# Designing a nanobody against a Mut7-C domain protein

The target is a Mut7-C RNAse domain-containing protein from Nitratifractor, and the sequence used may be just one domain of it. The binding site spans a helical stretch and several neighbouring loops.

Target sequence: MDGILSEKSLMRDDRVSRAKPAFIADAHLGKLARHLRFGGWDTLYFPSIADGELLNLARIQERILLTRDRGIHLGKGVRLHRLEAEELLPALIELAETFDLADTYDPFTRCMVCNTELQPIEADAVRGKVPPLVSRHFHTFKTCPHCQRIYWPGDHYQRMLEEWKEIFTQVQNK

Starting nanobody: QVQLVESGGGLVQAGGSLRLSCAASGSISSFYQVGWYRQAPGKQRELVAAILSDGRINYADSVKGRFTLSRDNAKNTVYLQMNSLKPEDTAVYYCNVVTHGEYWGQGTQVTVSS

A model of the two together, with the target as the first chain:
Amino acid sequence: MDGILSEKSLMRDDRVSRAKPAFIADAHLGKLARHLRFGGWDTLYFPSIADGELLNLARIQERILLTRDRGIHLGKGVRLHRLEAEELLPALIELAETFDLADTYDPFTRCMVCNTELQPIEADAVRGKVPPLVSRHFHTFKTCPHCQRIYWPGDHYQRMLEEWKEIFTQVQNK
Amino acid sequence: QVQLVESGGGLVQAGGSLRLSCAASGSISSFYQVGWYRQAPGKQRELVAAILSDGRINYADSVKGRFTLSRDNAKNTVYLQMNSLKPEDTAVYYCNVVTHGEYWGQGTQVTVSS
Repeated sequence: MDGILSEKSLMRDDRVSRAKPAFIADAHLGKLARHLRFGGWDTLYFPSIADGELLNLARIQERILLTRDRGIHLGKGVRLHRLEAEELLPALIELAETFDLADTYDPFTRCMVCNTELQPIEADAVRGKVPPLVSRHFHTFKTCPHCQRIYWPGDHYQRMLEEWKEIFTQVQNK
Repeated sequence: QVQLVESGGGLVQAGGSLRLSCAASGSISSFYQVGWYRQAPGKQRELVAAILSDGRINYADSVKGRFTLSRDNAKNTVYLQMNSLKPEDTAVYYCNVVTHGEYWGQGTQVTVSS
């Protein structure tokens, strides 16, 4: 590539691809995993898991292993990203740039706690399960079919949206 | 919470066959992976075979063509048919399920005598 776009830039030009990244996060990256799940990315995370099992899951499940551990030896067929950033927001910017996350961003679709795809739920069905003020102010609800958590576009959701907007702005300004 | 109970282990002569079963208590219908690992004395636990959520089955190279993994979703049970057994297959075999947590059985001993 002698003076034209890098291989990464050429892939950006061809990003009609439907490839949405899927991740598995190292045991110390729980907060990162929750933020990726908010953005709609399938992200496995187990608070306690042996390194050998983590590598096997990444390889077999064809997931990108996210880690800060410099001592993990790459196994055959494992896609790995070693985070350089130590803080959450810089790490999310790093991932958004590396994996072109703006292209597949899809918030309000995945449970932040258990990684399950969310399902719509009628506003009448949430009465008594959320604070009365919430049921009066919001009309769009989703539920996790696994853990039964109910999600709506409240203050927490808005803060997460603003955070991702800032992340993508930082990536564009590079 | 998923509990896993293995059965079917034992002593067999080289060239023989065994069938391992793993029965799950509770639903495993939304699992990411279910399968078998084994651990020989003094060795690290290694993957033997796993069924993925998309139906693909992954086998370790050392068992391909000899072992067959299958699943009965109605019974929440996973089977490992082990044919043409070799002394090198001697190990404790563990059932493993990955869902919203990771779950292991107690293990079942397989001993292949020469």

Residues are numbered sequentially along each chain, not by an antibody scheme. All structures and binding effects here are model predictions, not experimental measurements. Each variant is built on the best design so far and compared with it, and the mutations are always in the nanobody.

1. What happens with asparagine in place of Tyr32 and isoleucine in place of Arg56? The pair is predicted to diminish binding sharply. Tyr32, in CDR1, rests against the target's Leu44 and hydrogen-bonds to Gln61 and Asn115, while Arg56, in CDR2, forms a salt bridge with the target's Glu62. The variant cannot be placed reliably, and either mutation could be responsible.

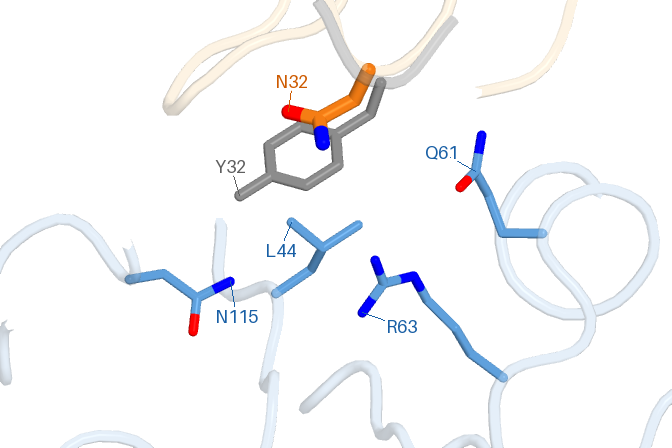
Asparagine in place of Tyr32, overlaid on the earlier pose, with the old side chain gray, the new one orange, and target residues Leu44, Gln61, Arg63 and Asn115 blue. The close-ups each come from a single predicted structure, whose polar contacts are dashed; the text counts only contacts that most of the models share.

2. How about tyrosine in place of Leu52 and isoleucine in place of His100? The result is a large predicted loss. Leu52, in CDR2, touches the target's Ile60. His100, in CDR3, lies against the target's Cys114 and His146 and hydrogen-bonds to Thr116, which isoleucine's side chain cannot do. No dependable pose emerges to show which change matters.

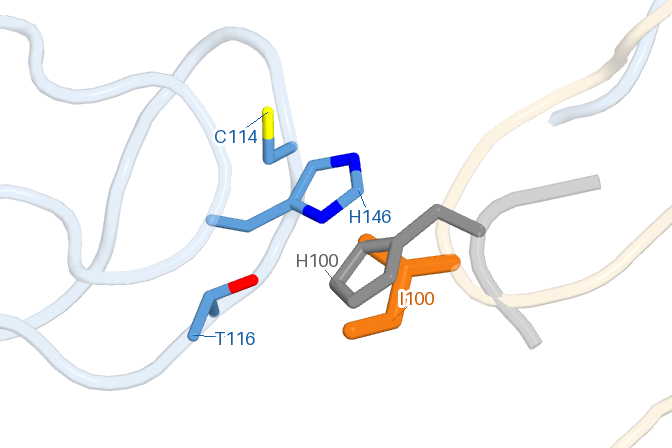
Isoleucine in place of His100, with the target's Cys114, Thr116 and His146.

3. What does valine in place of Leu52 do alone? It is predicted to boost binding. Valine keeps the contact with the target's Ile60, and hydrogen bonds appear elsewhere: from the nanobody's Tyr37 to Asn56, from its Arg56 to the Ile60 backbone, and from its Asn58 to Arg59. The shorter side chain may let this face settle closer to the helix. This becomes the best design so far.

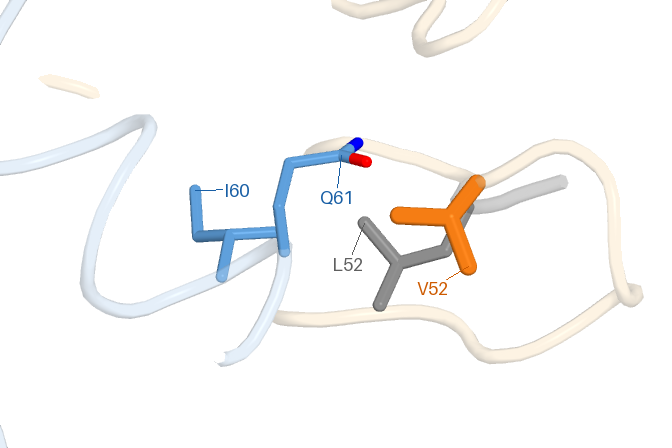
Valine in place of Leu52, with the target's Ile60 and Gln61.

4. What comes of glutamate in place of Tyr32, isoleucine in place of Val98 and glutamine in place of Glu102? Together they bring a steep predicted loss. In CDR3, Val98 sits against the target's Phe46 and Leu57, while Glu102 touches Ile49 and lies near the like-charged Glu53. Glutamine should ease that repulsion, so the missing tyrosine or the bulkier isoleucine seem likelier causes, though the pose is too uncertain to tell.

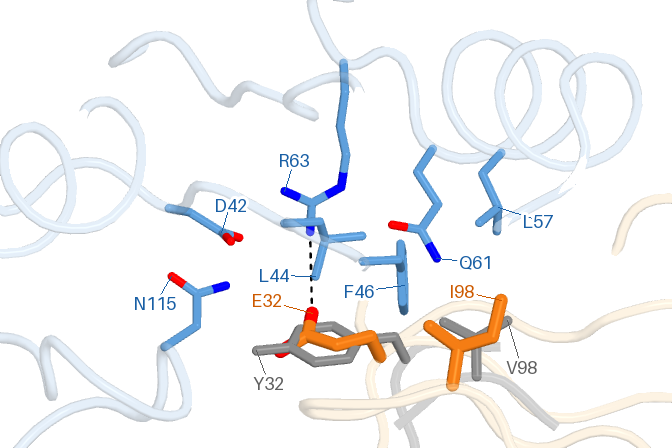
Glutamate in place of Tyr32 and isoleucine in place of Val98, with target residues including Leu44, Phe46, Leu57 and Gln61.

5. And leucine in place of Tyr32, with glutamine in place of Arg56? These are predicted to diminish binding greatly. Leucine has no hydroxyl to offer the target's Asn115, and glutamine has no charge to pair with Glu62. Without a trustworthy pose, the two effects cannot be separated.

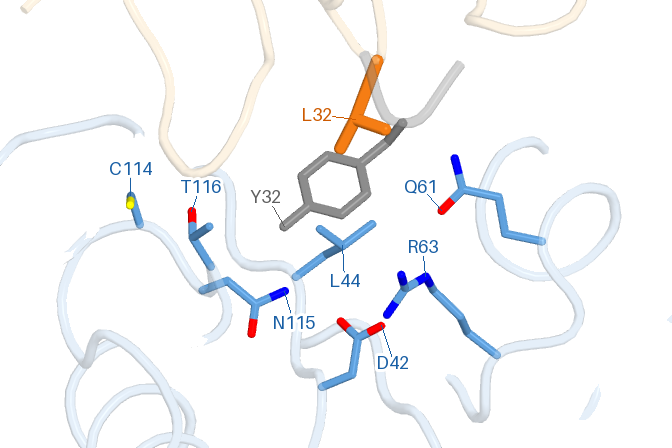
Leucine in place of Tyr32, with target residues including Leu44, Gln61 and Asn115.

6. What follows from threonine in place of Ile57 and arginine in place of Glu102? The outcome is a predicted gain. The nanobody's position 57 makes no lasting target contact either way. Arg102 replaces the repulsion from the target's Glu53 with a salt bridge, touches Phe46 as well as Ile49, and hydrogen-bonds to the Ser48 backbone. That probably outweighs the nanobody's lost contacts, Tyr37 with Glu53 and His100 with the Cys114 backbone. Both mutations carry forward.

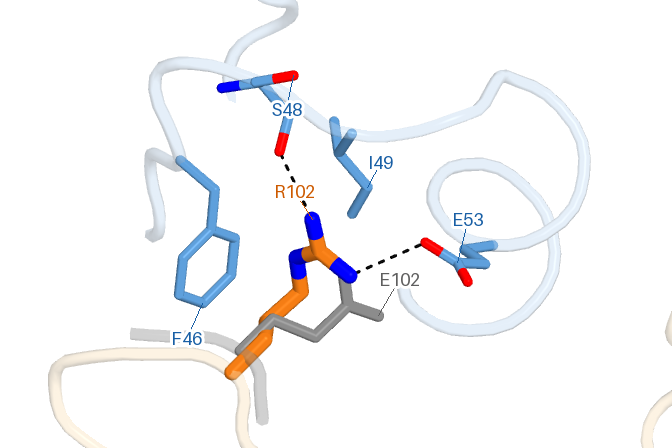
Arginine in place of Glu102, with the target's Phe46, Ser48, Ile49 and Glu53.

7. How does tyrosine in place of Val52 fare? It produces a large predicted loss, and no convincing pose. A big aromatic ring probably does not fit beside the target's Ile60, which could also account for the second variant.

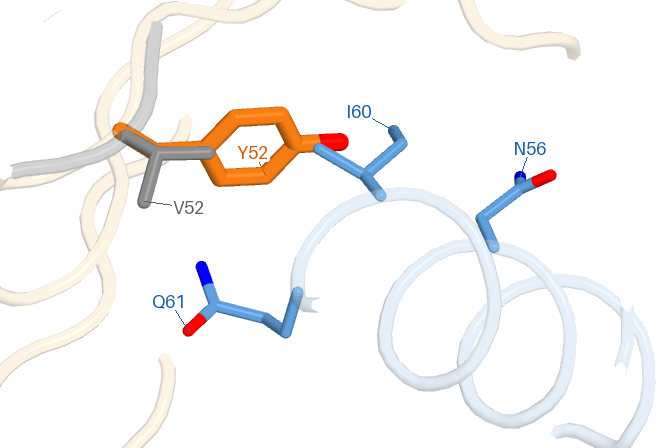
Tyrosine in place of Val52, overlaid on the earlier pose, with the target's Asn56, Ile60 and Gln61.

8. What about phenylalanine in place of His100? In this design it is predicted to diminish binding heavily. Histidine lies against the target's Cys114 and His146, and phenylalanine offers a slightly larger ring without polar atoms. The variant has no reliable placement, and the contacts do not explain so large a drop.

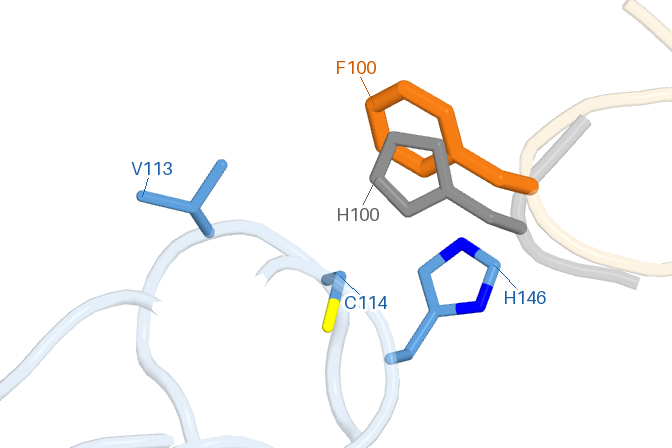
Phenylalanine in place of His100, overlaid on the earlier pose, with the target's Val113, Cys114 and His146.

9. What is the effect of lysine in place of Tyr32 and tryptophan in place of Arg102? Predicted binding is essentially unchanged. Lys32 keeps the Leu44 contact and the backbone hydrogen bond to Gln61, but loses the bond to Asn115 and sits near the target's positive Arg63. Trp102 trades arginine's polar bonds for broad contact with the target's Phe46, Ile49, Glu53 and Leu57. The nanobody's Tyr37 regains Glu53, while its Gln33 loses Leu57 and Ile60. Gains and losses may cancel, and neither mutation is kept.

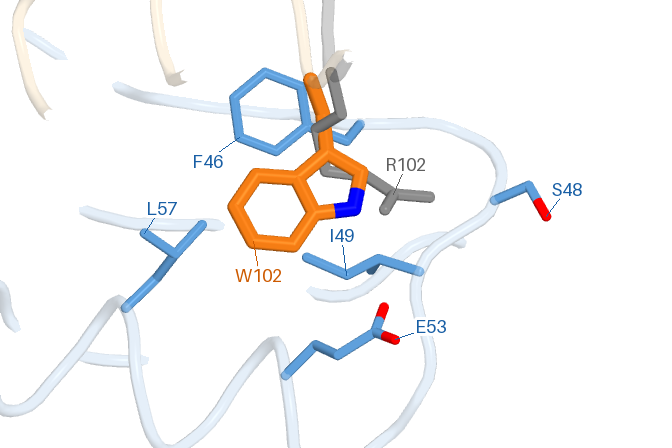
Tryptophan in place of Arg102, with the target's Phe46, Ser48, Ile49, Glu53 and Leu57.

10. What changes with asparagine in place of Val52? The mutation is predicted to diminish binding. Asparagine hydrogen-bonds to the target's Gln61 and Ile60 backbone, but valine's nonpolar contact disappears, as does the bond from the nanobody's Arg56 to that backbone. New hydrogen bonds apparently do not repay the cost of putting a polar group here.

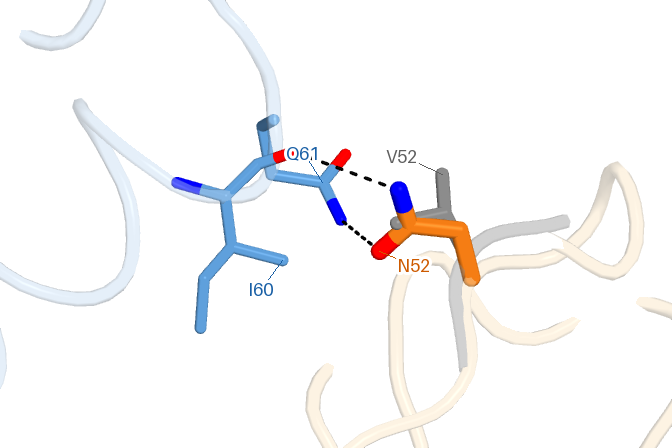
Asparagine in place of Val52, with the target's Ile60 and Gln61.

11. What results from asparagine in place of Ser30, serine in place of Asp54 and leucine in place of Arg102? The trio is predicted to boost binding. Positions 30 and 54, in CDR1 and CDR2, have no persistent target contact before or after. Leu102 gives up the salt bridge and hydrogen bond but stays against the target's Phe46 and Ile49, and the nanobody's Tyr37 returns to Glu53. Leucine plausibly suits this hydrophobic patch, although its contribution is not isolated. All three mutations join the best design so far.

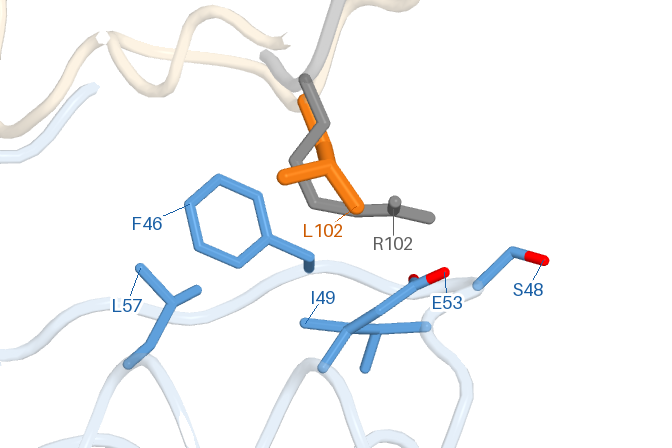
Leucine in place of Arg102, with the target's Phe46, Ser48, Ile49, Glu53 and Leu57.

12. How does phenylalanine in place of His100 behave in this newer design? Predicted binding holds about level. The ring keeps contact with the target's Cys114 and His146, while histidine's hydrogen bond to His146 goes. The contrast with the eighth variant suggests that tolerance here depends on the rest of the nanobody. Histidine stays.

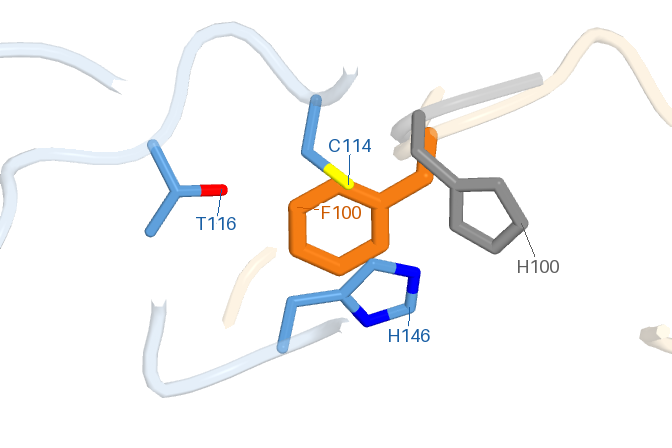
Phenylalanine in place of His100, with the target's Cys114, Thr116 and His146.

13. What about leucine in place of Asn58, aspartate in place of Thr99 and aspartate in place of Gly101? They add up to a predicted loss. Leu58 touches the target's Ile60 as asparagine did, but the nanobody's Leu47 loses contact with Asn56. Both CDR3 aspartates only graze the target's Phe46, as their predecessors did, with Asp99 also brushing His146. Charges beside a hydrophobic ring may be costly, but the contacts single out no cause.

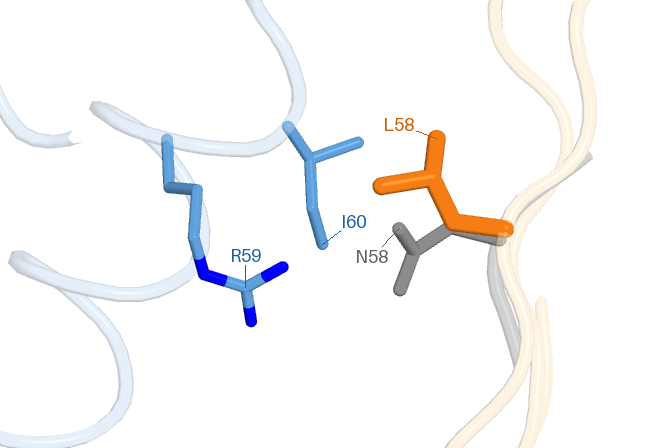
Leucine in place of Asn58, with the target's Arg59 and Ile60.

14. What does phenylalanine in place of Tyr32 do? Removing just the hydroxyl is predicted to diminish binding. The Leu44 contact and the backbone bond to the target's Gln61 survive, but the hydrogen bonds to Asn115 vanish. This is the cleanest evidence that the hydroxyl contributes.

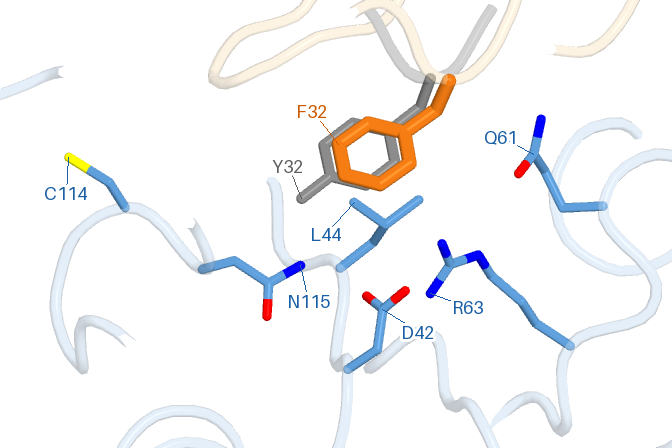
Phenylalanine in place of Tyr32, with target residues including Leu44, Gln61 and Asn115.

15. Where do lysine in place of His100 and serine in place of Gly101 lead? They give a predicted loss. Lysine still lies along the target's Cys114 and His146 but lacks the hydrogen bond, and serine, like glycine, only skims Phe46. Phe100 lacked that bond too at no clear cost, so the missing ring, the added charge or a stiffer loop may matter more.

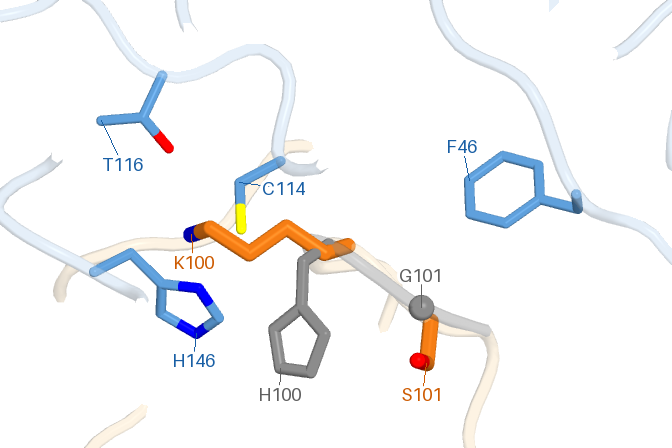
Lysine in place of His100 and serine in place of Gly101, with the target's Phe46, Cys114, Thr116 and His146.

16. What happens with proline in place of Val98 and phenylalanine in place of Leu102? The predicted loss is large. The nanobody adopts a different pose, and both positions leave the target's Phe46, Ile49 and Leu57 patch. Pro98 merely brushes Leu44 and Arg63, and Phe102 grazes His146. Since tryptophan fitted at position 102 earlier, distortion of CDR3 by proline is the likelier, though unproven, cause.

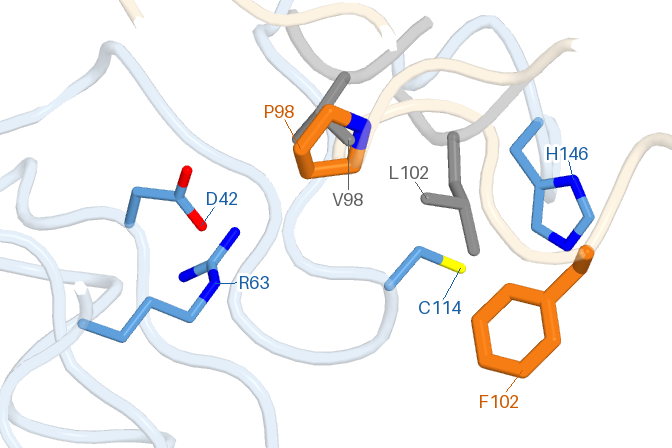
Proline in place of Val98 and phenylalanine in place of Leu102, with the old binder overlaid on the new pose and the target's Asp42, Arg63, Cys114 and His146.

The best design overall is the eleventh variant, carrying Asn30, Val52, Ser54, Thr57 and Leu102. It shows a large predicted gain over the start, with a confidently modelled interface.

Final nanobody: QVQLVESGGGLVQAGGSLRLSCAASGSISNFYQVGWYRQAPGKQRELVAAIVSSGRTNYADSVKGRFTLSRDNAKNTVYLQMNSLKPEDTAVYYCNVVTHGLYWGQGTQVTVSS

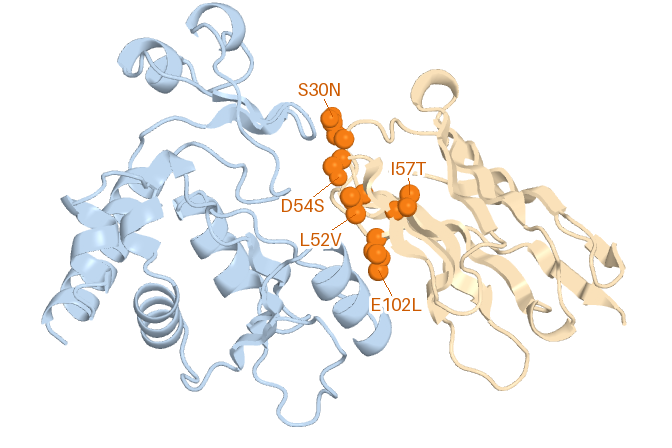
The final complex, with the target pale blue, the nanobody pale orange and the side chains that differ from the start as orange spheres.

So what does this target want? The predictions favor nonpolar side chains on its Phe46, Ile49 and Leu57 patch, supplied by the nanobody's Val98 and Leu102. At position 32 they favor tyrosine, which meets Leu44 and bonds to Asn115. At position 100 they favor histidine against Cys114 and His146, with phenylalanine tolerated only in the later design.

Along the target's helix, they favor a small hydrophobic residue at nanobody position 52. The nanobody's Gln33, Leu47, Ala50, Arg56 and Asn58 surround the target's Ile60, while framework residues Tyr37 and Trp104 meet Glu53, though none of these was changed alone.

The predictions argue against a bulky or polar residue at position 52 and against dropping the hydroxyl at position 32. Less firmly, because the mutations came in groups, they discourage replacing Arg56, putting proline at position 98, changing Gly101, or leaving a negative charge at position 102 near the target's Glu53.